# Nanobody substitutions against a DUF309 domain-containing protein

The target is a DUF309 domain-containing protein from unclassified Ignavibacteria.

Target sequence: MEESEQFVKAVDQFNNADFFTAHDSFEELWSDCRTDGRDFLQGLVQLSVGMFHLISGNFKGAVSQLSKSVEKLERFTPKFSEIDVFYVVSKVKNLIFEIEDFQKNDESKSLKELITYFIFPIKYQKENHYGDKDN

Starting nanobody, numbered sequentially: QVQLQESGGGLVQPGGSLRLSCAASGSTNNLLIMGWYRQTPGNQRELVATILINGKAEYADSLKGRFTISRENAENTVYLQMNSLKPEDTAIYYCKYVKLVNYRGAEDYWGQGTQVTVSS

Computed backbone of the complex, before any changes:
């Protein structure tokens, strides 16, 4: 119960673009975790760090951490802890591609456009569930 | 919410210099882009310069290196150093901050403006 509440809070911090705080929250959960989900939490820490680098303009650091997060999170696809992990991994891969493309094309796009159009939420199953089929 | 306060405007002779500053208060996380715009009567605001959190700056072509934008992230403050001022630089100068609010988007915040007048 209490760990679930801390996890929900960390996800909310991430989804509110508070990536530094989110990484702290996921890291705290990771340090306390004794289950097989420890690597999943490490993947979310790396994701949060990667996003923080991105909004700070450190594109090399962003790609590095986001790539590490994919390596960790892919093992938990399609779903883990009520999180749509397939969605998250797909979005991270697309974001890595877009960051690298941005760097190669002499920044013809603005940083605002890159960040605004390609950031994404950690998506819960409940938030994206289309009503019950039986209803 | 972010509130912006410009300072440093005033009257200066052609060829002179001014340094504008703009400080942010309130909820100041995720200030991705800071910038300066200017407006003359009857015209839309035009871009002068922007600066990213990592210090990368872009300038309007017409200013040709006379203006320098910088930011002090610890103070949430952006500066515009204006050199070799010309009468056509006379305008109200506005600062603008772009804050990433959540995964769905960013918000723009504007200062109230500071008058710069270049007159012989």
């Amino acid at each position: 119960m209490e760990e679930s509440e801390q996890f929900v809070k960390a996800v909310d911090q991430f989804n509110n673009a508070d990536f530094f705080t989110a990484h702290d929250s996921f890291e705290e959960l990771w340090s306390d975790c004794r289950t097989d989900g420890r690597d999943f939490l490490q993947g979310l820490v790396q994701l949060s760090v990667g996003m923080f680098h991105l909004i700070s303009g450190n594109f090399k650091g962003a790609v590095s951490q986001l790539s590490k997060s994919v390596e960790k999170l892919e093992r938990f696809t399609p779903k883990f802890s009520e999180i749509d992990v397939f969605y998250v991994v797909s979005k991270v891969k697309n974001l890595i591609f877009e960051i690298e493309d941005f760097q190669k094309n002499d920044e013809s796009k603005s940083l605002k456009e890159l960040i605004t159009y390609f950031i994404f939420p950690i998506k819960y199953q409940k938030e994206n569930h289309y009503g019950d089929k039986d209803n | 919410q972010v509130q912006l306060q410009e300072s440093g405007g005033g009257l200066v002779q052609p060829g002179g210099s001014l340094r504008l500053s703009c400080a942010a208060s309130g909820s100041t996380n995720n200030l991705l882009i800071m910038g300066w715009y200017r407006q003359t009567p009857g015209n839309q605001r035009e871009l002068v310069a922007t600066i990213l959190i990592n210090g990368k700056a872009e300038y309007a072509d017409s200013l040709k290196g006379r203006f320098t934008i910088s930011r002090e992230n610890a103070e949430n403050t952006v500066y515009l150093q204006m050199n070799s001022l010309k009468p056509e630089d006379t305008a109200i100068y506005y600062c603008k901050y772009v804050k990433l609010v959540n995964y769905r988007g960013a918000e723009d915040y504007w200062g109230q403006g500071t008058q710069v007048t270049v007159s012989s």

All structures and binding outcomes here are computed, and none has been measured.

## L31F

What happens when the binder's Leu31, in CDR1, becomes phenylalanine?

Prediction: This variant is a poorer predicted binder, so the starting design remains the baseline. Leu31 makes no lasting target contact, and the variant cannot be placed reliably on the target, leaving the cause unclear.

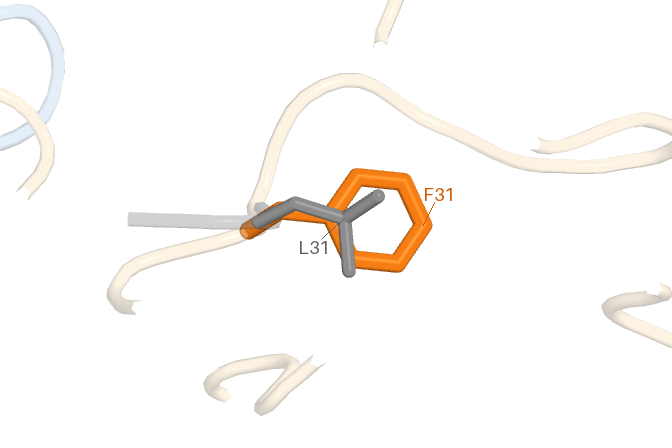
L31F, with no target residue close enough to draw; close-ups show old side chains in gray, new ones in orange and target residues in blue. The close-ups each come from a single predicted structure, whose polar contacts are dashed; the text counts only contacts that most of the models share.

## Y103W

How does tryptophan compare with the binder's Tyr103 in CDR3?

Prediction: Y103W is predicted to improve binding and joins the baseline. Both residues form a backbone hydrogen bond with target Asn15 and rest against Asn15, Phe120 and Pro121. The larger ring may cover this partly hydrophobic patch more fully.

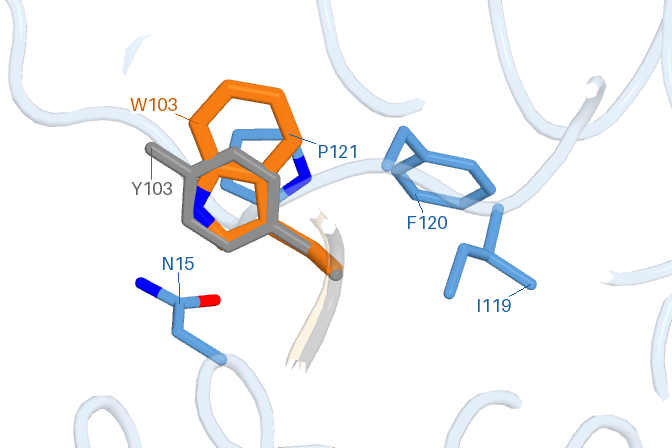
Y103W with target Asn15, Ile119, Phe120 and Pro121.

## I33D

What does aspartate do in place of the binder's Ile33 in CDR1?

Prediction: Predicted binding is essentially unchanged, and the baseline keeps Ile33. Isoleucine lies against target Lys112, whereas aspartate only grazes Ser110, Leu111 and Lys112, forming no salt bridge.

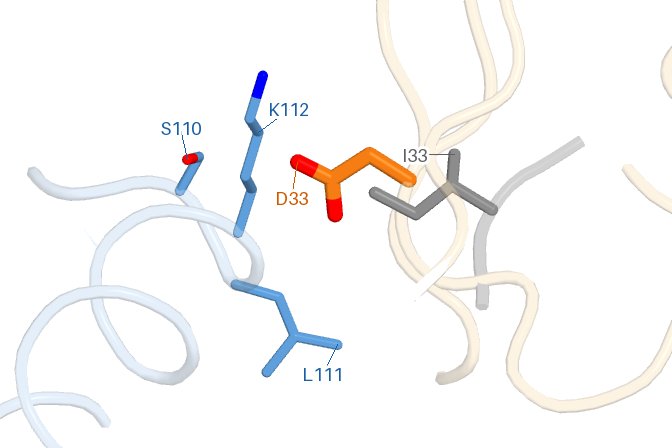
I33D with target Ser110, Leu111 and Lys112.

## N29R and L52R

How does the binder fare with arginines at position 29 in CDR1 and position 52 in CDR2?

Prediction: It is a better predicted binder, and both substitutions enter the baseline. Asn29 has no stable partner, but Arg29 reaches target Asp18 and hydrogen-bonds to the backbone of Asn16 and Ala17. Arg52 retains leucine's contact with target Leu111, adding a salt bridge and a hydrogen bond to Glu107. Binder Lys96 also no longer sits near the like-charged target Lys112. Neither arginine can be credited alone.

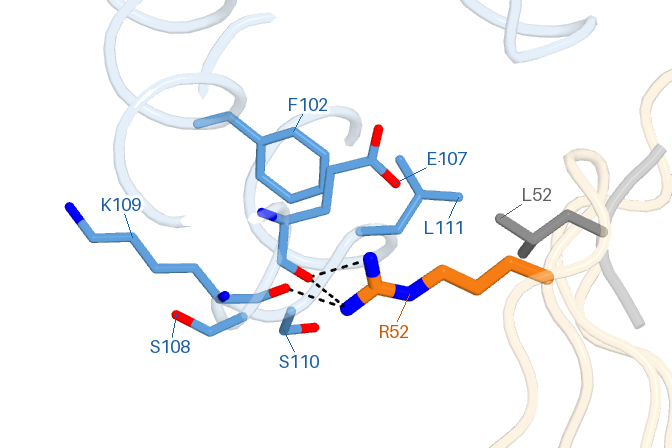
L52R with target residues including Glu107 and Leu111.

## R52D

What follows from reversing the charge at binder position 52?

Prediction: R52D is predicted to be advantageous and is carried forward. Aspartate still touches target Leu111 but gives up arginine's bonds to Glu107. Other contacts also disappear: binder Arg29 with target Ala17, binder Leu32 with target Ile55, and the salt bridge from binder Asp108 to target Lys112. These losses do not explain the gain, though a negative charge might suit the nearby target Lys109 and Lys112.

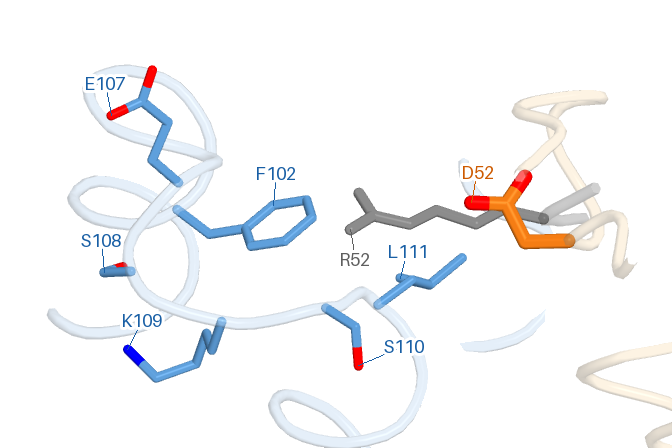
R52D with target residues including Glu107, Lys109 and Leu111.

## R29N and W103P

What if the binder regains Asn29 and takes proline at position 103?

Prediction: The pair is predicted to impair binding severely and is discarded. In the baseline, Arg29 meets target Asp18, while Trp103 engages Asn15, Phe120 and Pro121. The variant has no dependable modelled placement. Proline lacks both an aromatic ring and a backbone NH, which could matter, but either substitution may contribute.

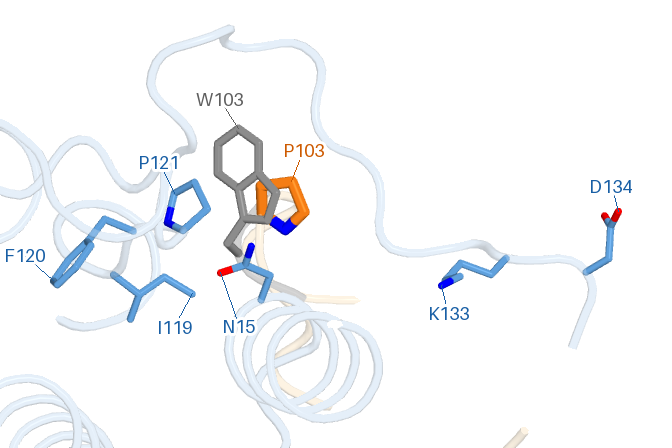
W103P with target residues including Asn15, Phe120 and Pro121.

## N102S

How does serine compare with the binder's Asn102 in CDR3?

Prediction: N102S is predicted to be tolerated, without a clear gain, so Asn102 stays. Both small polar residues touch target Asn16, suggesting that this contact does not need the amide.

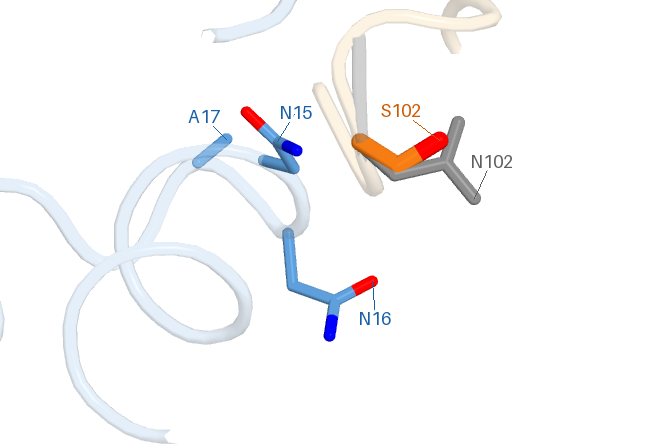
N102S with target Asn15, Asn16 and Ala17.

## R104D

What does a charge reversal do at the binder's Arg104 in CDR3?

Prediction: R104D is predicted to impair binding, and Arg104 is retained. Neither residue contacts the target consistently, so direct interactions offer no explanation.

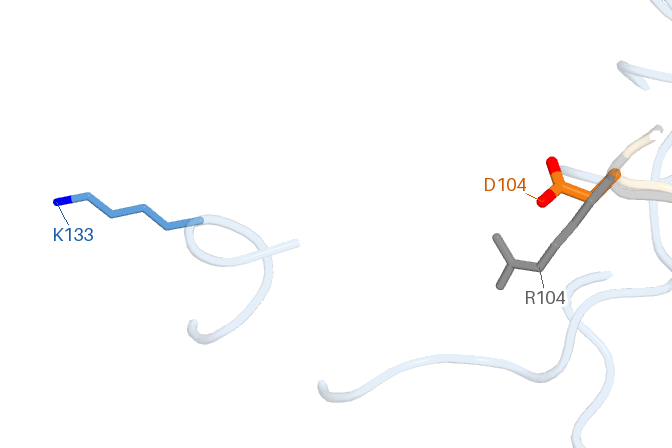
R104D with target Lys133.

## L100F

What happens when the binder's Leu100, in CDR3, becomes phenylalanine?

Prediction: The result is a much poorer predicted binder, and leucine stays. Leu100 nestles against target Ala17, Ile115 and Ile119. Phenylalanine keeps these neighbours and adds Phe19, while binder Asn30 newly touches target Ile55. Despite the added contacts, the rigid ring may fit this hydrophobic site poorly.

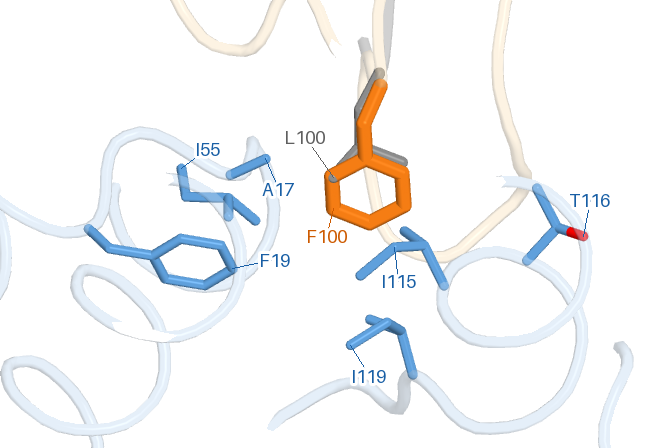
L100F with target residues including Ala17, Phe19, Ile115 and Ile119.

## D52K

How does lysine compare with the binder's Asp52?

Prediction: D52K is predicted to be highly damaging, so the baseline keeps Asp52. Both residues touch target Leu111, and binder Leu32 and Asp108 even recover their contacts with target Ile55 and Lys112, respectively. Contacts do not account for the decline, but aspartate's advantage over both lysine and arginine suggests that charge matters.

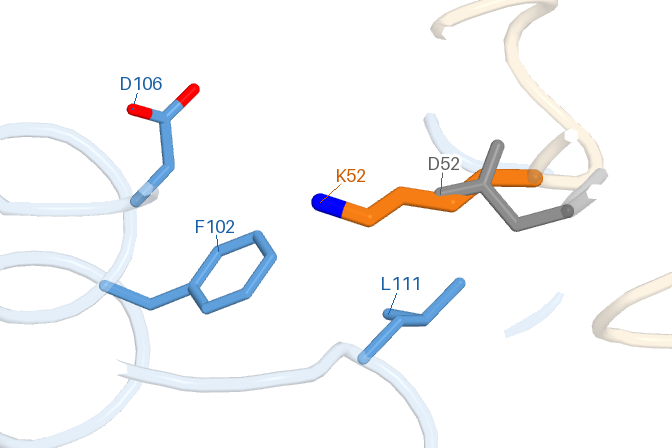
D52K with target Phe102, Asp106 and Leu111.

## I33D with Arg29 and Asp52 present

What does aspartate at binder position 33 do in the current baseline?

Prediction: Here I33D is predicted to improve binding, and it is adopted. Aspartate preserves isoleucine's contact with target Lys112 and adds a salt bridge to it, although binder Asp52 loses touch with target Leu111. The salt bridge, absent from the earlier I33D variant, plausibly explains the gain. A substitution's effect can depend on the surrounding sequence.

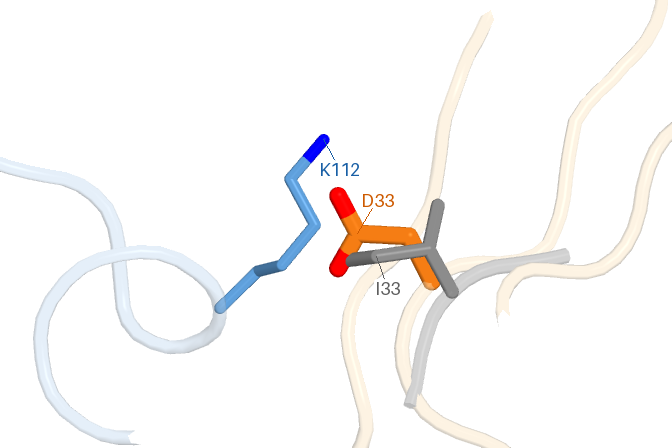
I33D with target Lys112.

## D33W and I53V

What follows from combining tryptophan at binder position 33 with valine at position 53 in CDR2?

Prediction: This variant is a far poorer predicted binder, and neither substitution is kept. Trp33 touches target Lys112 but cannot form aspartate's salt bridge. Val53, shorter than isoleucine, keeps target Leu111 but loses Ser56. Binder Val98 also parts from target Lys112. The effects of the substitutions cannot be separated.

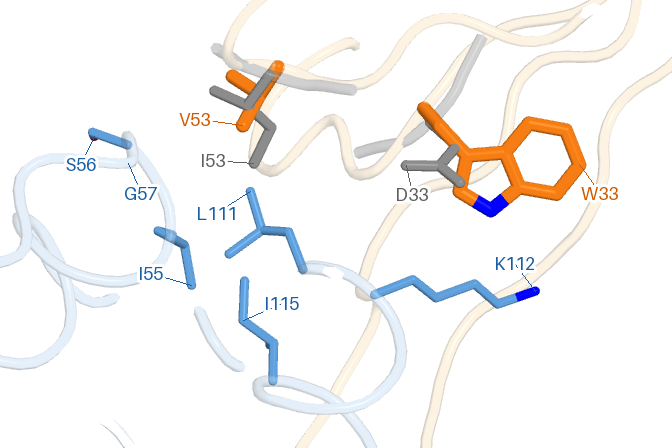
D33W and I53V with target residues including Ser56, Leu111 and Lys112.

## D33Y

How does tyrosine alone compare with the binder's Asp33?

Prediction: D33Y is predicted to be damaging, and Asp33 remains. Tyrosine lies against target Lys112 without the salt bridge. Binder Val98 loses Lys112, and binder Asn54 loses its packing and hydrogen bond with target Gly57. The bulky, neutral ring may both remove an attraction and displace neighbouring loops.

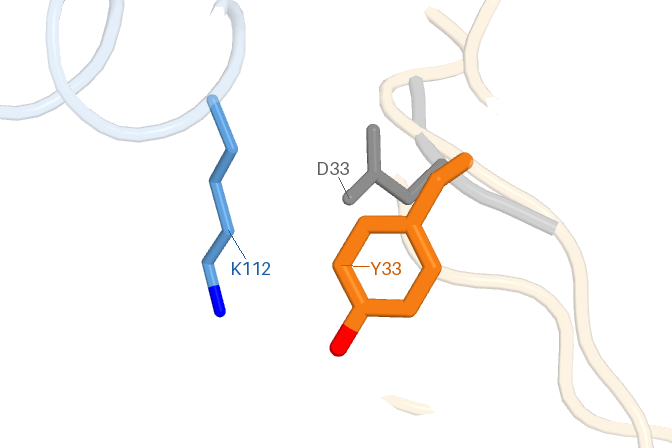
D33Y with target Lys112.

## L100Y

What does tyrosine do in place of the binder's Leu100?

Prediction: L100Y is predicted to impair binding greatly and is set aside. Tyrosine extends leucine's current contacts, target Ala17 and Ile119, to Phe19, Ile55 and Ile115. Meanwhile, target Lys112 loses binder Asp33, pairs with binder Asp108 and lies near the like-charged binder Lys96. As with phenylalanine, the ring may be too bulky for the site.

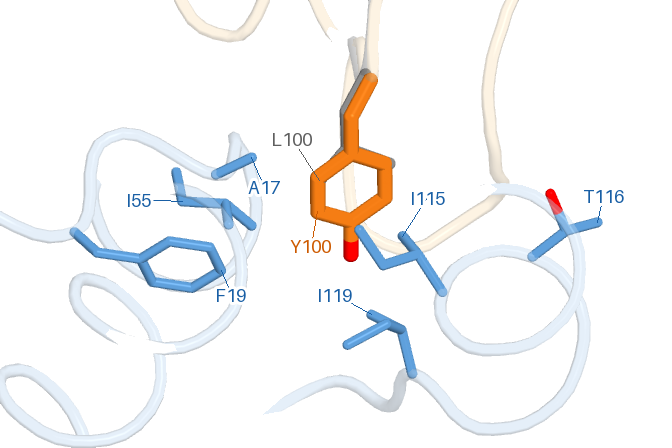
L100Y with target residues including Ala17, Phe19, Ile55 and Ile119.

## W103F and G105K

How does the binder fare with phenylalanine at position 103 and lysine at position 105, both in CDR3?

Prediction: The combination is predicted to be very damaging, and the baseline stands. Phe103 keeps target Phe120 and Pro121 and gains Ile119, but loses tryptophan's contacts with Asn15 and Asp134, including the backbone hydrogen bond. Neither Gly105 nor Lys105 has a steady target partner. Binder Asp33 loses its salt bridge, and binder Asn102 leaves target Asn16. The smaller ring or the loss of glycine's flexibility could be responsible.

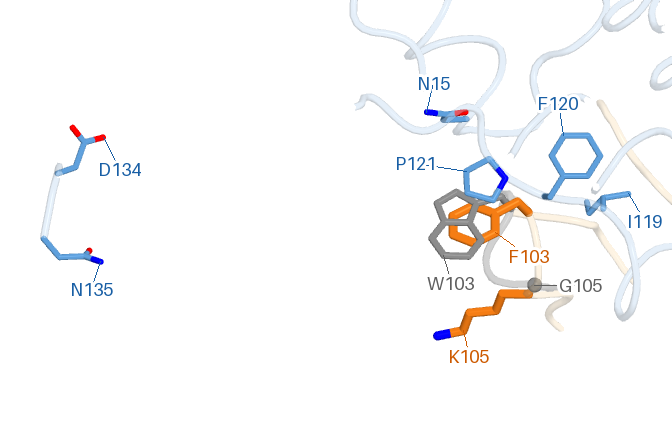
W103F and G105K with target residues including Asn15, Phe120, Pro121 and Asp134.

## The final design and what the target favors

The best design carries N29R, I33D, L52D and Y103W. It is a far better predicted binder than the start, with a confidently modelled interface.

Final sequence: QVQLQESGGGLVQPGGSLRLSCAASGSTRNLLDMGWYRQTPGNQRELVATIDINGKAEYADSLKGRFTISRENAENTVYLQMNSLKPEDTAIYYCKYVKLVNWRGAEDYWGQGTQVTVSS

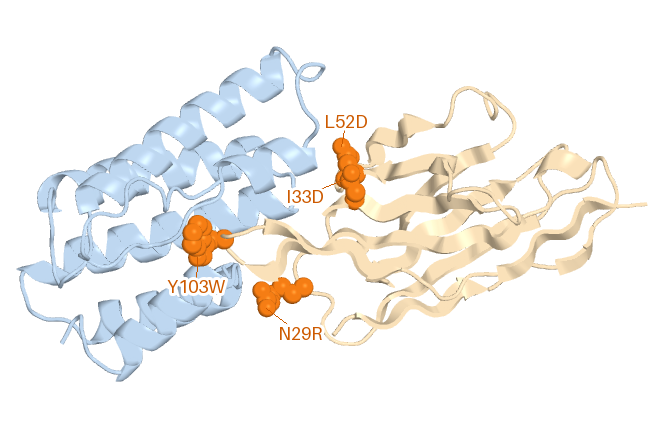
The final complex, with the target in pale blue, the binder in pale orange and side chains that differ from the start as orange spheres.

The predictions favor tryptophan at binder position 103, against target Asn15, Phe120 and Pro121, and leucine at 100, against Ala17 and Ile119. They favor aspartate at 33, paired with target Lys112, and aspartate at 52, despite its lack of a final direct contact.

Binder Arg29 and Asn30 hydrogen-bond to the target backbone around Ala17, although arginine's benefit is never isolated. Binder Ile53 and Val98 supply aliphatic packing against target Leu111 and Lys112, respectively, while binder Asn54 hydrogen-bonds to target Gly57. Binder position 102 accepts asparagine or serine.

The predictions disfavor phenylalanine or tyrosine at binder position 100, tyrosine at 33, positive charge at 52, phenylalanine at 31 and aspartate at 104. They also disfavor the combinations that replace Trp103 or pair Trp33 with Val53.